# Tuning an antibody Fv against a DNA-binding protein, swap by swap

The target, a DNA-binding protein or one domain of it: MDDIFKKLSDWIREQIESVTNDIVRLKTEELNATLWTREEVCNKMNLSPTTFDNYYRYDPTFPKELPAKRWKKAEVLAWLNGNY

The starting antibody Fv: VH: EVQLQESGPSLVKPSQTLSLTCSVTGDSVTSNAWSWIRKFPGNKLEYMGYITRSGSTTYHPSLKSRISITRDTSKNQYYLQLNSVTTEDTATYYCARLDGRYWGQGTSVTVSS VL: DIVLTQSPATLSVTPGDSVSLSCRASQSIDPALHWYQQKSHESPRLLIKYATILMSGIPSRFSGSGSGTDFTLSINSVETEDFGMYFCQQLWDQPLTFGGGTKLEIK

The two are predicted to dock like this:
Amino acid sequence: MDDIFKKLSDWIREQIESVTNDIVRLKTEELNATLWTREEVCNKMNLSPTTFDNYYRYDPTFPKELPAKRWKKAEVLAWLNGNY
Amino acid sequence: EVQLQESGPSLVKPSQTLSLTCSVTGDSVTSNAWSWIRKFPGNKLEYMGYITRSGSTTYHPSLKSRISITRDTSKNQYYLQLNSVTTEDTATYYCARLDGRYWGQGTSVTVSS
Amino acid sequence: DIVLTQSPATLSVTPGDSVSLSCRASQSIDPALHWYQQKSHESPRLLIKYATILMSGIPSRFSGSGSGTDFTLSINSVETEDFGMYFCQQLWDQPLTFGGGTKLEIK
Repeated sequence: MDDIFKKLSDWIREQIESVTNDIVRLKTEELNATLWTREEVCNKMNLSPTTFDNYYRYDPTFPKELPAKRWKKAEVLAWLNGNY
Repeated sequence: EVQLQESGPSLVKPSQTLSLTCSVTGDSVTSNAWSWIRKFPGNKLEYMGYITRSGSTTYHPSLKSRISITRDTSKNQYYLQLNSVTTEDTATYYCARLDGRYWGQGTSVTVSS
Repeated sequence: DIVLTQSPATLSVTPGDSVSLSCRASQSIDPALHWYQQKSHESPRLLIKYATILMSGIPSRFSGSGSGTDFTLSINSVETEDFGMYFCQQLWDQPLTFGGGTKLEIK
């Protein structure tokens, strides 16, 4: 009786861990795929577009601008937290 | 007021390691990116590399095999180490904030036997 | 590497003259260019950031202009304290590089 419950419990735990890992992976992929426009970056940084262009946009440590004036959201957030 | 001051030897022998210290006051070494720049005889400037707020480093490709930039947050200092120096490394060395606004006074280093 | 070519190498002028110093890049770097002044026995001083933005504390007789590959530092009515070396620096791509400099000297 206890052995059967242990086997079922272990199987349930493995299913929960698998689903949890899938959710974490999908959320990470979504974050990494999100691109921000200049306006979205400025809004996050609470800056006017002029201030962003004059002090941050071309700073060598700031995330590299992608074609069509886009930035990776994950990189901008990392830079703001001192992790880039 | 942000101030930077270089310190280290003025004479180093060929094949040895050049080690310099930049002492920072008025700002934190973890709040900005910090650079090493050198000026050769003949007024040629070279951007050697920098360390970012996160501690990651970027080096000039010609120096990458022998340069190291590190920091000590408790002393509020950052460092240059240049291995296997030759007479061609004779220069005035500057520490500077990456944005170019604050520079140390510069330290003259001669590599000679 | 992005090469910055400064011209002329030496510019001899009389105080009161207006001058223009050229920095030409081997590829488009607009606006990622800084201008520095370095007087004898001093550290570089940042004059202009990002091609056109005058730094706080720099006299208004200094100005920067240009785009693409061609950039100019202008000094309107040169003063005696302006003599020295002038360098441009690009921040567009690694490695960060400097121009060869222009010496501004008294005629």

Binder residues carry H: for the heavy chain or L: for the light chain, and target residues have no prefix. Numbering runs sequentially along each chain, not by an antibody scheme.

The starting site combined target helices, bearing N54 and W79, with loops. The light chain lay against N54, Y58 and D59, both CDR3 loops met P60, and CDR-H2 reached W79 and N83 near the C-terminus. Each trial altered the incumbent, the best design so far. All structures and binding effects here are model predictions, and experiments might show something different.

## 1. L:P31→L

Within the binder, L:P31→L increased predicted affinity. Both proline and leucine at this CDR-L1 position packed on Y58, but after the swap, neighbouring L:D30 gained a salt bridge to R57, along with a hydrogen bond and packing with Y58. Removing proline's backbone constraint may have let the loop settle against the target. This variant became the incumbent.

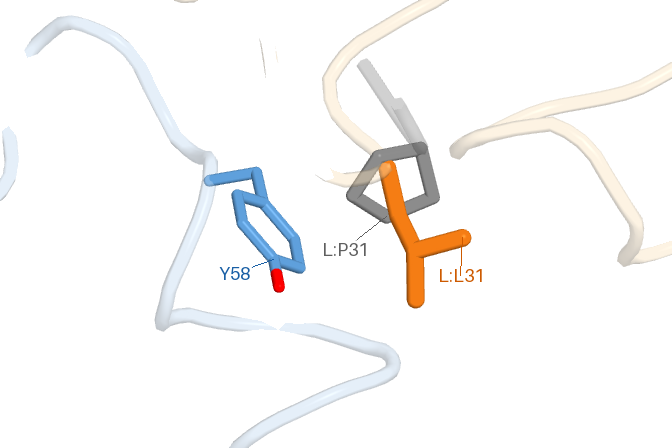
L:P31→L beside Y58, with the old side chain gray, the new one orange and target residues blue. Dashes in these pictures mark polar contacts in a single prediction; the text follows the consensus of the predictions, so the two can differ.

## 2. L:A32→G

Introducing L:A32→G lowered predicted affinity. The alanine's methyl group in CDR-L1 had rested on Y58, and the glycine variant could not be placed reliably on the target. Glycine probably sacrificed that packing and loosened the loop. Alanine stayed.

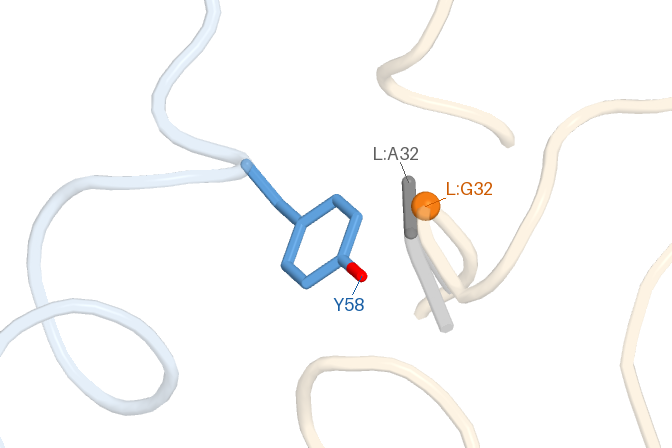
L:A32→G next to Y58.

## 3. H:R53→Y

Relative to the incumbent, H:R53→Y was predicted to bind worse. The CDR-H2 arginine had lain against W79, while the variant's binding geometry was uncertain. A flexible, cationic side chain may suit the indole better than a rigid ring does. The swap was dropped.

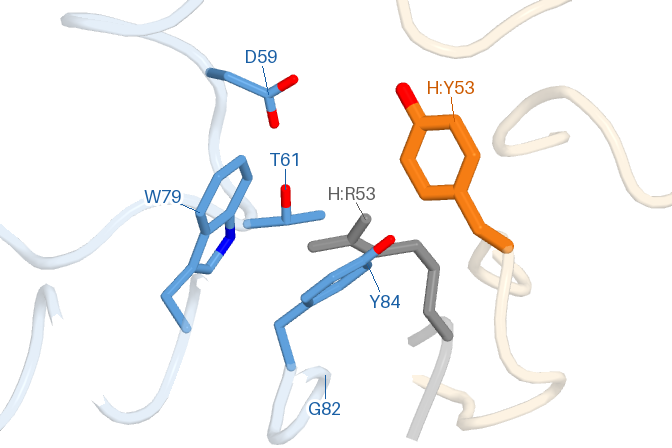
H:R53→Y with D59, T61, W79, G82 and Y84.

## 4. L:A32→I

Compared with the incumbent, L:A32→I produced far looser modelled binding. Alanine had fitted against Y58, and no dependable complex emerged with isoleucine. Since glycine had also lost, the space seemed suited to about one methyl group. Alanine was kept.

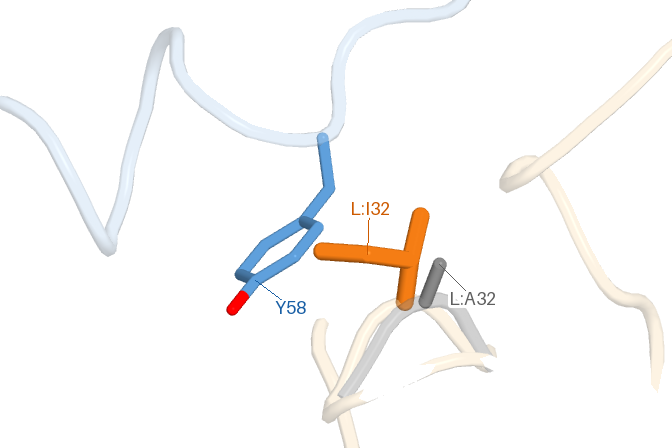
L:A32→I laid onto the incumbent's pose, beside Y58.

## 5. L:L96→Y

The L:L96→Y swap greatly decreased predicted affinity. This CDR-L3 leucine had been one of three around P60, and the variant's placement was unresolved. Tyrosine's longer, polar-tipped side chain may have crowded that nonpolar cluster. The incumbent stood.

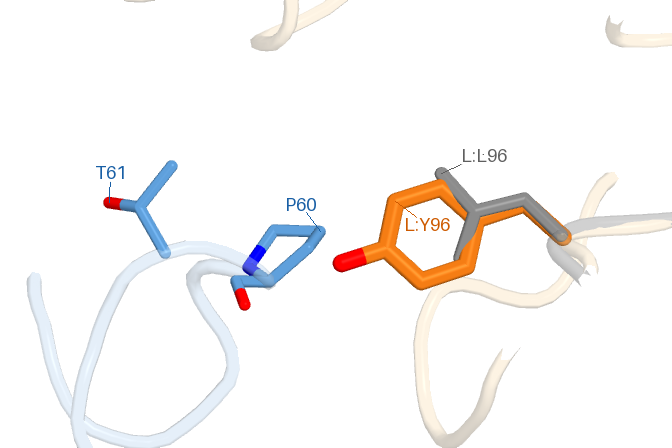
L:L96→Y overlaid on the incumbent's pose, near P60 and T61.

## 6. L:L91→I

Introducing L:L91→I sharply lowered computed affinity. This leucine, also in CDR-L3, had touched P60, whereas isoleucine gave no trustworthy contacts to examine. The two are isomers, so shape was the likely problem: isoleucine branches closer to the backbone. Leucine remained.

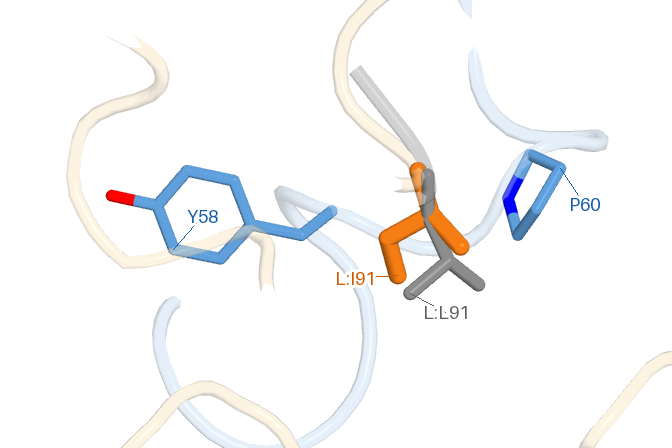
L:L91→I with Y58 and P60.

## 7. L:A32→G and L:L91→I

Relative to the incumbent, L:A32→G with L:L91→I was expected to bind far worse. The original residues had packed on Y58 and P60 respectively, and the double variant had no clear docking position. Each swap had lost alone, and pairing them brought no rescue. Neither was kept.

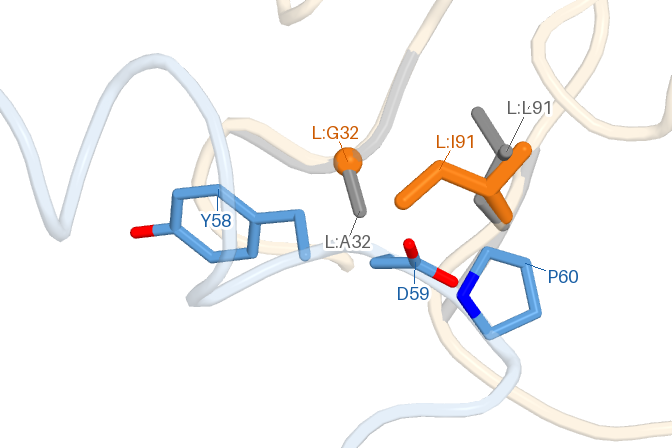
L:A32→G and L:L91→I laid onto the incumbent's pose, with Y58, D59 and P60.

## 8. L:K49→L

Compared with the incumbent, L:K49→L gave much looser predicted binding. Although a framework residue, the lysine had donated a hydrogen bond to the backbone of N54. Leucine's side chain cannot do that, a plausible cause of the loss, though the new complex was too uncertain to confirm it. Lysine stayed.

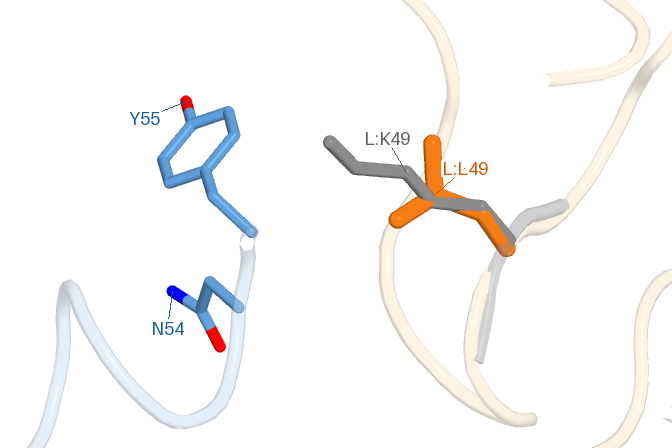
L:K49→L overlaid on the incumbent's pose, near N54 and Y55.

## 9. L:Y50→R

Within the binder, L:Y50→R greatly decreased modelled affinity. The CDR-L2 tyrosine had packed against N54 and Y58 and hydrogen-bonded to the backbone of D59. The arginine variant found no convincing fit, perhaps because a long, charged side chain next to L:K49 was hard to accommodate. It was discarded.

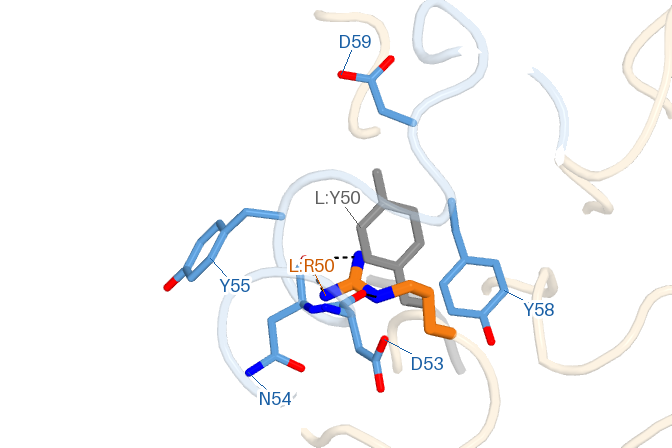
L:Y50→R among D53, N54, Y55, Y58 and D59.

## 10. L:L91→V

Introducing L:L91→V steeply lowered predicted affinity. Leucine had reached P60, but the variant's contacts could not be established. Valine is shorter and shares isoleucine's β-branching, which strengthened the inference that hydrophobicity alone was insufficient here. The incumbent held.

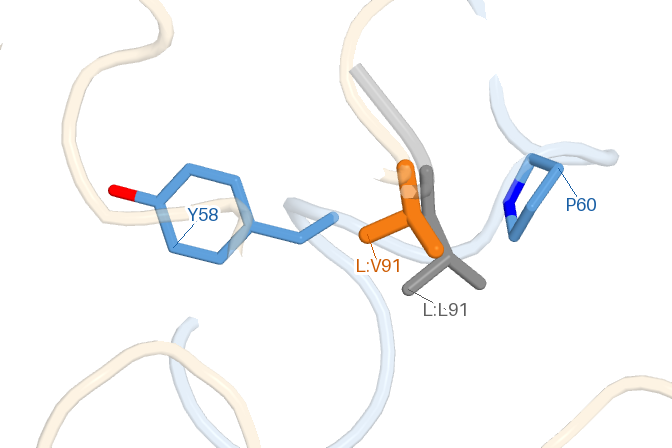
L:L91→V beside Y58 and P60.

## 11. H:S54→N and L:A32→G

Relative to the incumbent, H:S54→N with L:A32→G was predicted to bind worse. In CDR-H2, serine's hydrogen bond to the Y84 backbone gave way to asparagine packing on N83. Glycine only grazed Y58, and L:D30 lost its salt bridge to R57. Contacts suffered on both chains, so the loss could not be assigned to one swap. Both were dropped.

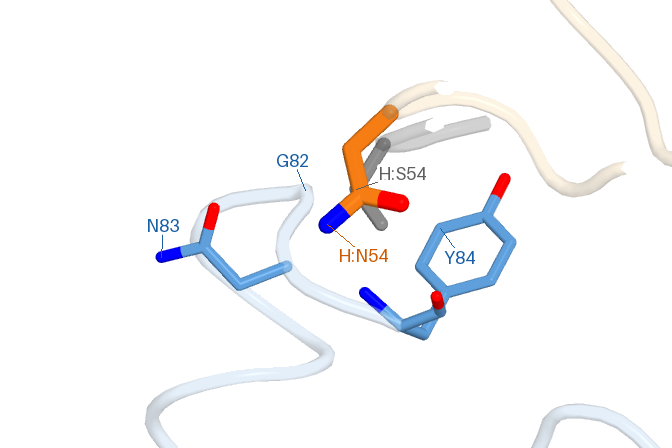
H:S54→N with G82, N83 and Y84.

## 12. H:T52→K

Compared with the incumbent, H:T52→K produced tighter computed binding. The CDR-H2 threonine had hydrogen-bonded to the Y84 backbone, whereas lysine packed on T61. The L:D30 salt bridge to R57 disappeared. Lysine's long aliphatic stem may have supplied useful packing, but the contacts did not fully explain the gain. This variant became the incumbent.

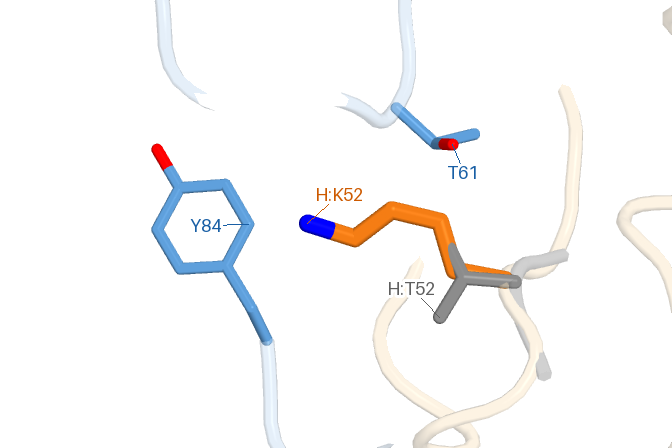
H:T52→K near T61 and Y84.

## 13. L:L31→K

The L:L31→K swap left predicted affinity about unchanged. Lysine lay against Y58 as leucine had, presumably through its methylene groups. L:D30 regained its salt bridge to R57 and L:W92 met E65, while H:R53 lost its packing on W79. These shifts may have cancelled out. The incumbent kept leucine.

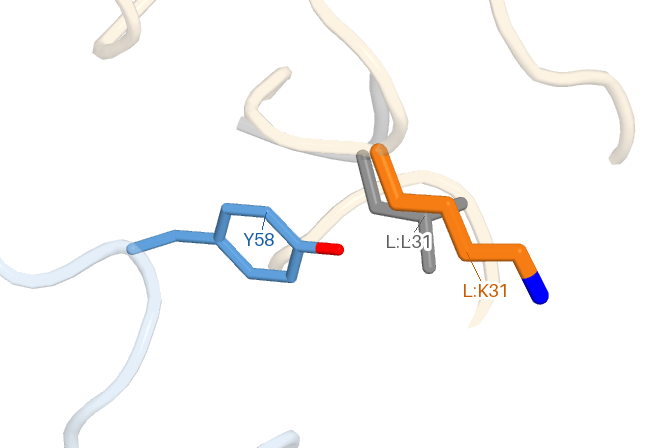
L:L31→K beside Y58.

## 14. H:S54→N

Introducing H:S54→N alone lowered modelled affinity. Asparagine retained the hydrogen bond to the Y84 backbone but packed on Y84 instead of N83. H:K52 and H:R53 also gained contacts with Y84, while H:R53 lost both its packing and its backbone hydrogen bond with W79. The new contacts apparently did not repay that loss, and serine stayed.

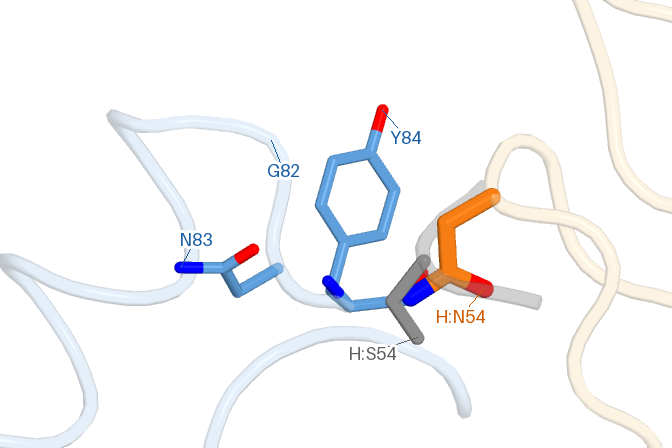
H:S54→N alongside G82, N83 and Y84.

## 15. H:L98→V and L:Y50→V

Relative to the incumbent, H:L98→V with L:Y50→V was predicted to bind better. In CDR-H3, H:V98 preserved the packing on P60. L:V50 still touched Y58 but gave up tyrosine's contacts with N54 and D59. On the heavy chain, H:Y50 gained a hydrogen bond to the P60 backbone and packing on T61, and H:K52 reached Y84. The smaller side chains may have let CDR-H2 sit closer, although neither swap was tested alone. Both were carried forward.

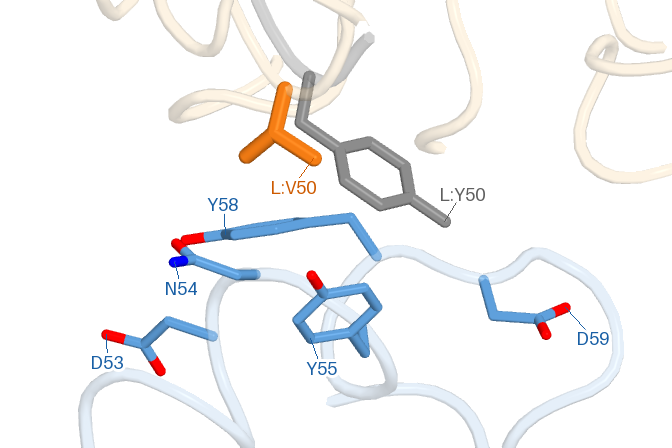
L:Y50→V among D53, N54, Y55, Y58 and D59.

## The final design and what the target wants

The best design combined L:P31→L, H:T52→K, H:L98→V and L:Y50→V. It was predicted to bind far better than the start, with a confidently modelled interface.

Its sequence: VH: EVQLQESGPSLVKPSQTLSLTCSVTGDSVTSNAWSWIRKFPGNKLEYMGYIKRSGSTTYHPSLKSRISITRDTSKNQYYLQLNSVTTEDTATYYCARVDGRYWGQGTSVTVSS VL: DIVLTQSPATLSVTPGDSVSLSCRASQSIDLALHWYQQKSHESPRLLIKVATILMSGIPSRFSGSGSGTDFTLSINSVETEDFGMYFCQQLWDQPLTFGGGTKLEIK

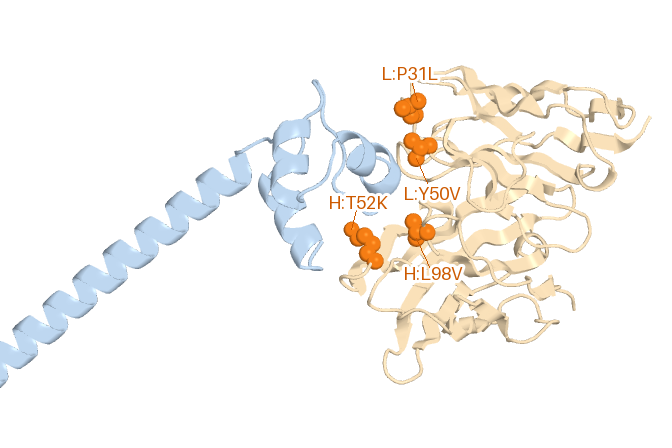
The whole final complex, with the target pale blue, the binder pale orange and side chains that differ from the start as orange spheres.

The predictions favored closely fitted nonpolar packing around Y58 and P60. Against Y58, they preferred alanine at L:32 and leucine over proline at L:31, where lysine did about as well as leucine. Around P60, they favored leucine at L:91 and L:96. Valines at H:98 and L:50 helped as a pair.

Toward the target's C-terminus, they favored a long H:K52 spanning T61 and Y84, H:R53 on W79, and a small H:S54 bonding to the Y84 backbone. Elsewhere, the hydrogen-bond donor L:K49 was worth preserving beside N54. The final model also had salt bridges from L:D30 to R57 and from L:D93 to K64, although neither position was varied and L:D30 lay near the like-charged E65.

The predictions argued against shrinking or enlarging L:A32, β-branching at L:91, tyrosine at L:96 or H:53, arginine at L:50, leucine at L:49 and asparagine at H:54. Overall, side-chain fit appeared to matter more than added bulk or any single salt bridge.